Substitutions in a minibinder against a PD(D/E)XK endonuclease domain-containing protein

Target sequence, from Gammaproteobacteria: MDQRKRPNYNPKQIGERTEGKILSCLLDHDKMVLLPFGDNLRYDLVVEEENGVFKRIQCKTGRLKNGAITFQTCSSSYHRNGQRHSYYGQIEYFGVYCPENDRCYMVPVDDVGKRAATLRVDAPANNQEKHINWAENYEVPHHGSSTPLHL

Starting minibinder, 67 residues: QPTVHAVRFRRDGDGLSISPVPGTDASIYVTLAQRREGDPTVNTIVLRNRRTGAELQRRIIYLPIRR

This is the structural model for those sequences.
């Protein structure tokens, strides 16, 4: 029996689903969300806060493996000369959707590195918490929760 | 001022309020169309010229059904 290949992923469809999940999560928390129209933008969504501050959001699909969610924090699709382009200074948040647990995360760009990020789900063996980005600290609460989403 | 067209979404009861953002060309209006029969979670936001109705831009929106 030949080994099954994964279905051909359509990256556009995966990205649309991820964006939609993040948009839906934000709307469920009564956020005002701007949907920009344009090519080559470095952000997919913008949250308008009540204090008049705008938060630019790049949506990413995060994969849960070995107790941690990982996602890229740079663009690999549009770099030239082999260089990757980080989002540092161009956005305020990564909006991360994890299909494995169906959760959304809002991760400040300043909390993560310029190439990749890891959000831990499982506790470390020695309970040391230094230099750990815990996924639960970035998680958007479930719809129906009374916990407000503070960005 | 940004040159990017945008629409604002917010929850409005059980529905959504969709409107042009200030600074968007006032001759543009927004419609929402279901993209796929039988899958109400896949919709399209279409920017149209207000005078002619001509399509200017579109984005696909995945809006999953809430619980």
């Amino acid at each position: 029996m030949d080994q099954r290949k994964r279905p051909n992923y359509n990256p556009k469809q995966i990205g649309e689903r991820t964006e939609g999940k993040i948009l839906s999560c934000l709307l469920d928390h009564d956020k005002m969300v701007l949907l920009p129209f344009g090519d080559n933008l470095r952000y997919d969504l913008v949250v308008e806060e009540e204090n008049g501050v705008f938060k630019r959001i790049q949506c990413k699909t995060g994969r849960l493996k070995n107790g941690a969610i990982t996602f890229q924090t740079c663009s690999s699709s549009y770099h030239r000369n082999g260089q990757r382009h980080s989002y540092y200074g161009q956005i305020e948040y990564f909006g991360v959707y994890c299909p494995e647990n169906d959760r959304c995360y809002m991760v400040p760009v300043d909390d993560v590195g310029k190439r990749a990020a890891t959000l831990r789900v499982d506790a470390p063996a020695n309970n040391q918490e230094k230099h750990i980005n815990w996924a639960e600290n970035y998680e958007v609460p479930h719809h129906g929760s009374s916990t407000p989403l503070h960005l | 001022q940004p040159t990017v067209h945008a629409v604002r979404f917010r929850r409005d009861g059980d529905g959504l309020s969709i409107s042009p953002v200030p600074g968007t060309d006032a001759s543009i209006y927004v419609t929402l169309a279901q993209r796929r029969e039988g899958d109400p979670t896949v919709n399209t936001i279409v920017l149209r010229n207000r005078r002619t109705g001509a399509e200017l831009q579109r984005r696909i929106i995945y809006l999953p059904i809430r619980r």

The site centred on a target strand running through Val33, Leu35 and Phe37, and a neighbouring helix spanning Glu16 to Asp28. The binder's first strand paired with the target strand through backbone hydrogen bonds from His5, Val7 and Phe9, while its fourth and fifth strands covered target Phe37. Binder Arg8, Arg11 and Arg59 formed salt bridges with target Glu48, Asp28 and Glu19, respectively. All structures and outcomes here were computed rather than measured, so experiments might disagree.

Scoring of V7L placed its predicted binding level with the starting design. Leucine kept this first-strand position's backbone bond to target Leu35 and its contact with target Phe37, but no longer rested against the Leu35 side chain. Binder Ile45 and Leu47 also came off Phe37, so the extra bulk seemed to rearrange the packing without improving it. Val7 stayed.

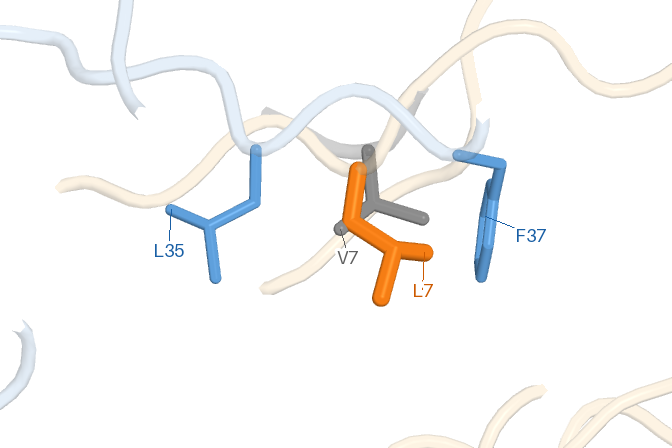
V7L beside target Leu35 and Phe37, with the old side chain gray, the new one orange and target residues blue. Only one of the repeated predictions is pictured each time, with dashes for its possible hydrogen bonds; the text goes by what most predictions agree on, which may be fewer bonds.

With I60V, the modelled interaction was undisturbed. Both side chains lay against target Glu16 from the fifth strand, which suggested that isoleucine's extra carbon contributed little. The substitution was not kept.

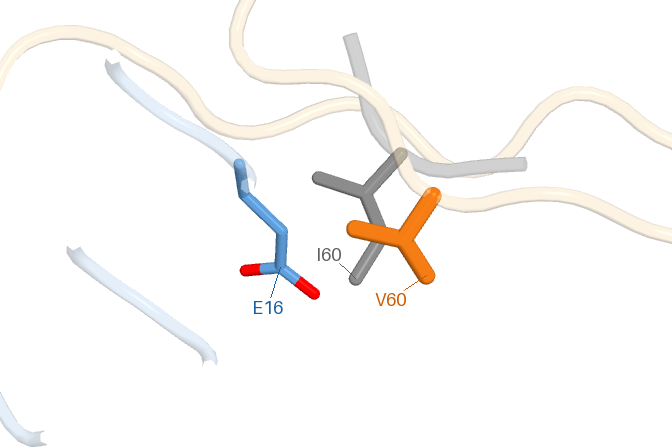
I60V beside target Glu16.

Carrying R66N, the binder was predicted to bind like the starting design. Neither residue made a lasting target contact from this loop near the C terminus, which probably explained why losing the charge mattered so little. Arg66 remained.

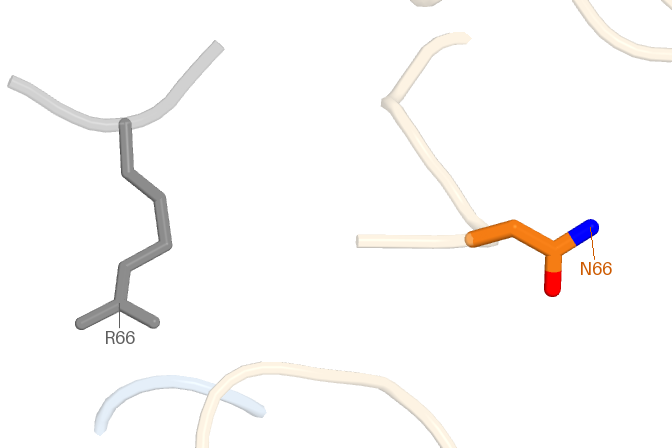
R66N, with the old binder laid onto the new pose and no target residue near enough to draw.

The A6I variant showed poorer predicted binding and was dropped. Alanine, in the first strand, had only grazed target Leu35, Pro36 and Phe37. Isoleucine reached target Leu34, while binder Val21 lost Leu34 and binder Val7 lost its packing against Leu35. The same losses occurred harmlessly with V7L, so crowding beside the paired strands may have been the real cost.

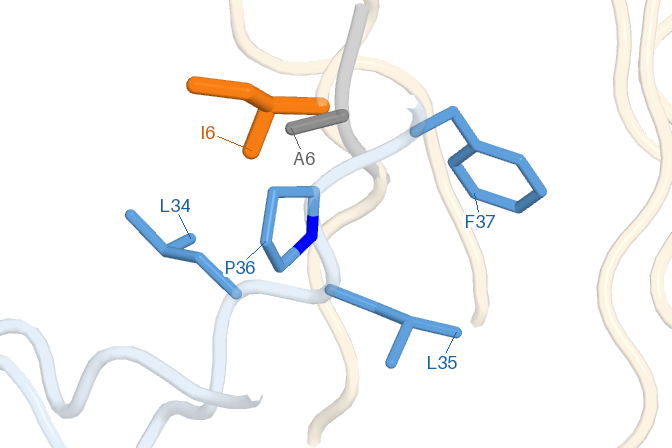
A6I with target Leu34, Leu35, Pro36 and Phe37.

Scoring put R35M about even with the starting design in predicted binding. This third-strand position had no stable contact with the target as arginine or methionine, so the new hydrophobic side chain apparently had nothing to cover. It was not carried forward.

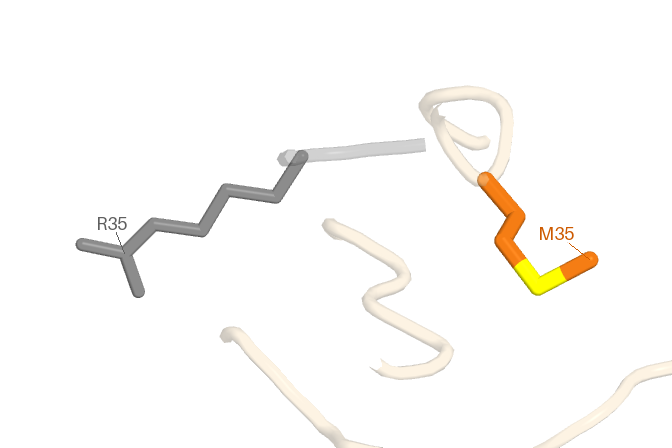
R35M, with the old binder laid onto the new pose and no target residue within drawing range.

Due to F9V, the predicted interaction was reinforced. Phenylalanine had reached from the first strand to target Leu27 and Leu35. Valine kept Leu35 and the backbone bond to target Val33, and exchanged Leu27 for packing against Val33 itself. Binder Arg11 gained a hydrogen bond to target Ser24, and binder Gln57 one to the backbone of target Gly38, although a few packing contacts went. The smaller, strand-favoring residue may have let the binder settle more snugly between strand and helix. This became the best design so far.

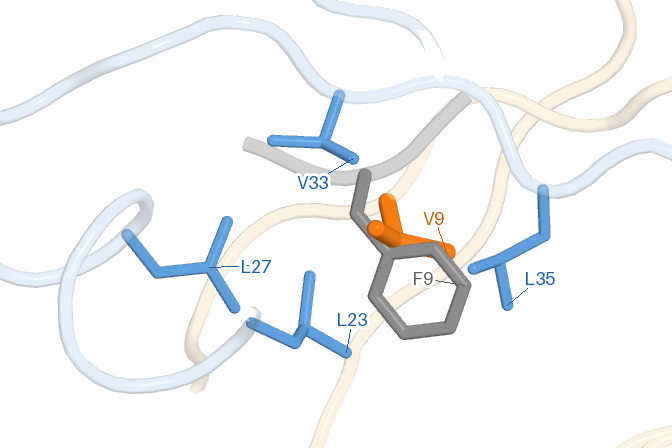
F9V among target Leu23, Leu27, Val33 and Leu35.

Carrying R58F on top of F9V, the binder was predicted to bind far worse than the best design so far. Arg58, in the fifth strand, had only brushed target Phe37, yet the variant could not be placed reliably on the target, leaving no new contacts to compare. An aromatic ring might have disturbed the strand that presents binder Gln57 and Arg59, but that is conjecture. Arg58 stayed.

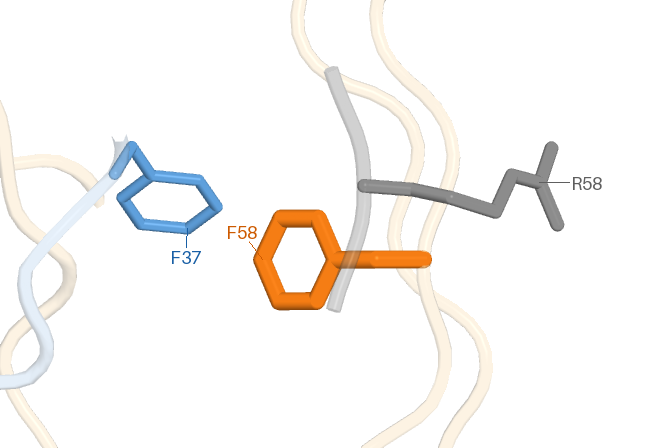
R58F near target Phe37, with the variant laid onto the earlier design's pose.

The D39Y variant showed weaker computed binding and was set aside. Neither residue held a steady target contact from this binder loop. Elsewhere, binder Arg11 lost its bond to target Ser24, binder Pro64 left target Lys21, and binder Val9 shifted its packing from target Val33 to Leu27. Some packing on target Leu35 returned. The effect looked indirect, and these shifts did not clearly account for it.

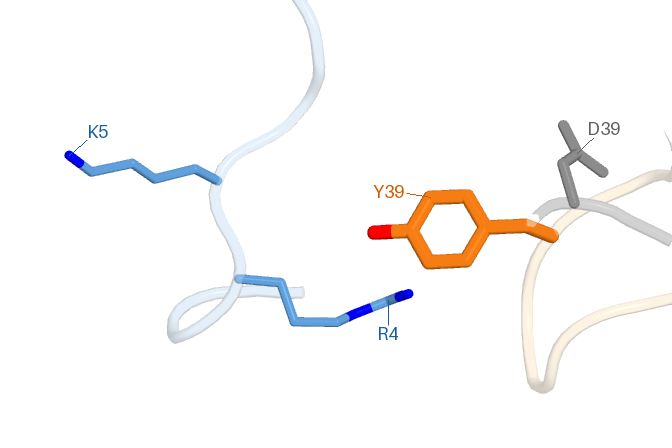
D39Y with target Arg4 and Lys5, the old binder laid onto the new pose.

Scoring of I45W left its predicted binding level with the best design so far. From the fourth strand, tryptophan covered target Leu35 as well as the Phe37 that isoleucine had touched. However, binder Arg11 lost its bond to target Ser24, and binder Gln57 switched its backbone partner from target Gly38 to Phe37. Gains and losses may have cancelled, and Ile45 was retained.

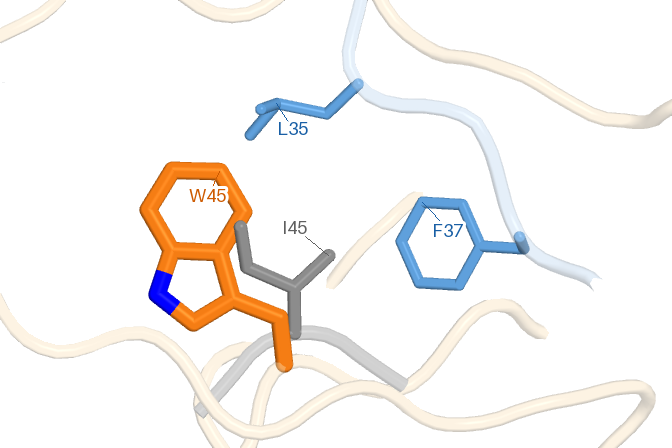
I45W against target Leu35 and Phe37.

With R8L, the computed interaction was essentially unchanged. Arginine in the first strand had lain against target Met32 and Leu34 and paired with target Glu48. Leucine kept only Met32, while binder Ala6 and Val21 picked up Leu34. The salt bridge seemed dispensable, but there was no gain to carry forward.

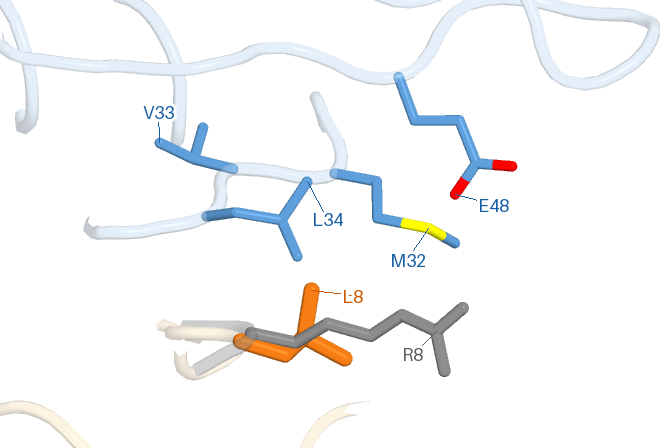
R8L with target Met32, Val33, Leu34 and Glu48.

Carrying R8K, the binder was expected to bind like the best design so far. Lysine preserved the charge but also kept only target Met32, this time with no new contacts elsewhere. That strengthened the inference that the bridge to target Glu48 was worth little, as is common for ion pairs exposed to water. Arg8 remained.

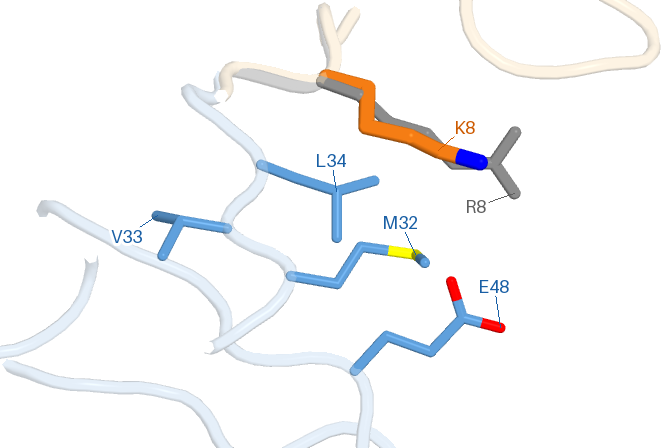
R8K with target Met32, Val33, Leu34 and Glu48.

The V4F variant showed unchanged predicted binding. Valine, in the loop before the first strand, had only skimmed target Pro36, Phe37, Leu41 and Tyr43, and phenylalanine skimmed Tyr43 alone. The ring apparently found no pocket, and it was not kept.

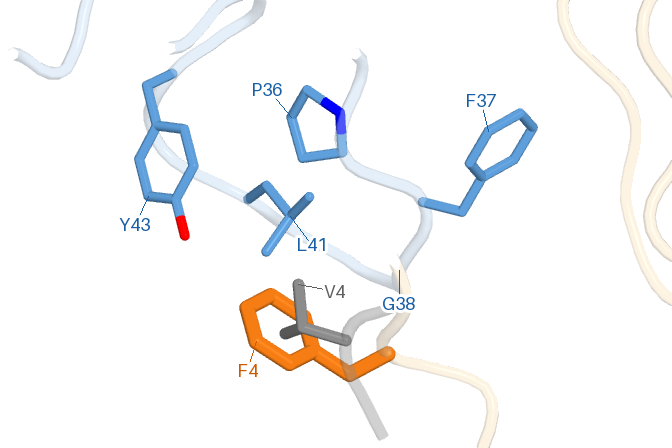
V4F near target Pro36, Phe37, Gly38, Leu41 and Tyr43.

Scoring of D39N placed its predicted binding far above the best design so far. Neither aspartate nor asparagine touched the target consistently from this loop. Binder Val9 gained target Leu23 and binder Arg8 lost target Met32, too little to explain so large a change. Removing the negative charge could not be the whole reason, since tyrosine had removed it too. A small neutral amide may have suited the loop's shape better than either. F9V/D39N became the best design so far.

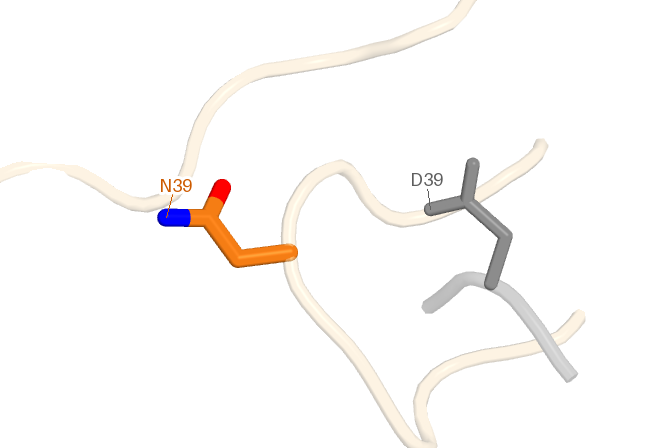
D39N, with the old binder laid onto the new pose and no target residue close enough to show.

With H5L added, the modelled interaction held steady. Both residues made the first strand's backbone bond to target Phe37, which needs no particular side chain. Binder Val7 gained packing against target Leu35 and Phe37 without evident benefit, and His5 stayed.

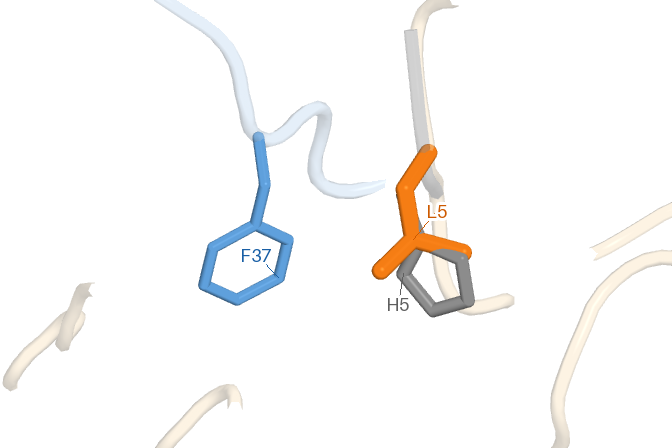
H5L beside target Phe37.

Carrying V4L, the binder was predicted to bind about as well as the best design so far. Leucine turned valine's glancing approach to target Leu41 into a real contact, but packing from this loop seemed to count for little. Val4 was retained.

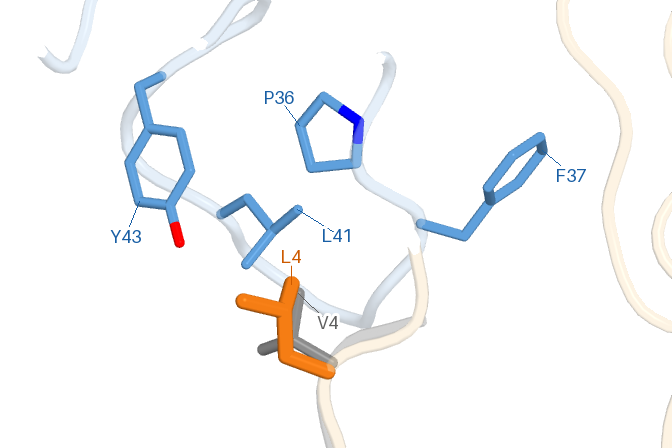
V4L near target Pro36, Phe37, Leu41 and Tyr43.

The I60T variant showed much the same predicted binding and was not kept. Threonine hardly reached target Glu16, against which isoleucine had rested. Together with the valine result, this suggested that the contact was a minor one.

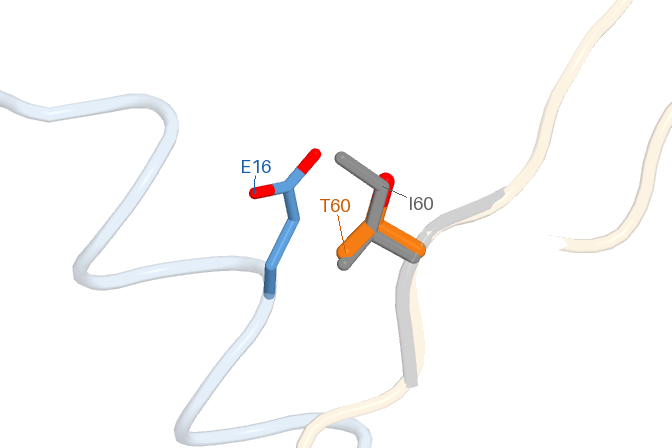
I60T beside target Glu16.

The best design overall was F9V/D39N, with predicted binding far better than the start.

Its sequence: QPTVHAVRVRRDGDGLSISPVPGTDASIYVTLAQRREGNPTVNTIVLRNRRTGAELQRRIIYLPIRR

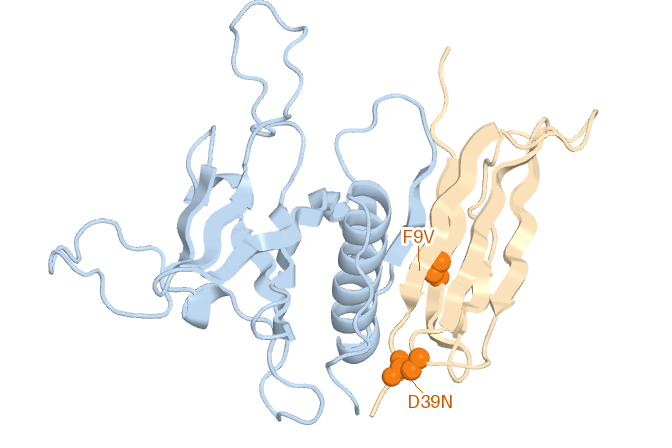
The final complex, with the target pale blue, the binder pale orange and the side chains changed by F9V/D39N as orange spheres.

For this target, the predictions favored a binder strand whose positions 5, 7 and 9 paired with the backbone of target Phe37, Leu35 and Val33. Position 9 did better with compact valine than with phenylalanine, finally touching target Leu23, Val33 and Leu35. Hydrophobic binder Ile45 and Leu47 covered target Phe37, and binder Ile61 covered target Leu35. Around them, binder Arg11 engaged target Ser24 and Asp28, binder Arg59 engaged target Glu19 and the backbone of Pro36 and Asp44, and binder Gln57 bonded to the backbone of target Gly38. Of these surrounding residues only Ile45 was varied, so their importance was inferred from contacts.

Away from the main contacts, the predictions favored asparagine at binder position 39 over aspartate or tyrosine. They disfavored enlarging binder Ala6 to isoleucine and, most strongly, replacing binder Arg58 with phenylalanine. Binder positions 4, 5, 7, 8, 35, 45, 60 and 66 tolerated what was tried without benefit, so a larger side chain or an added contact was not in itself a reason to expect better binding.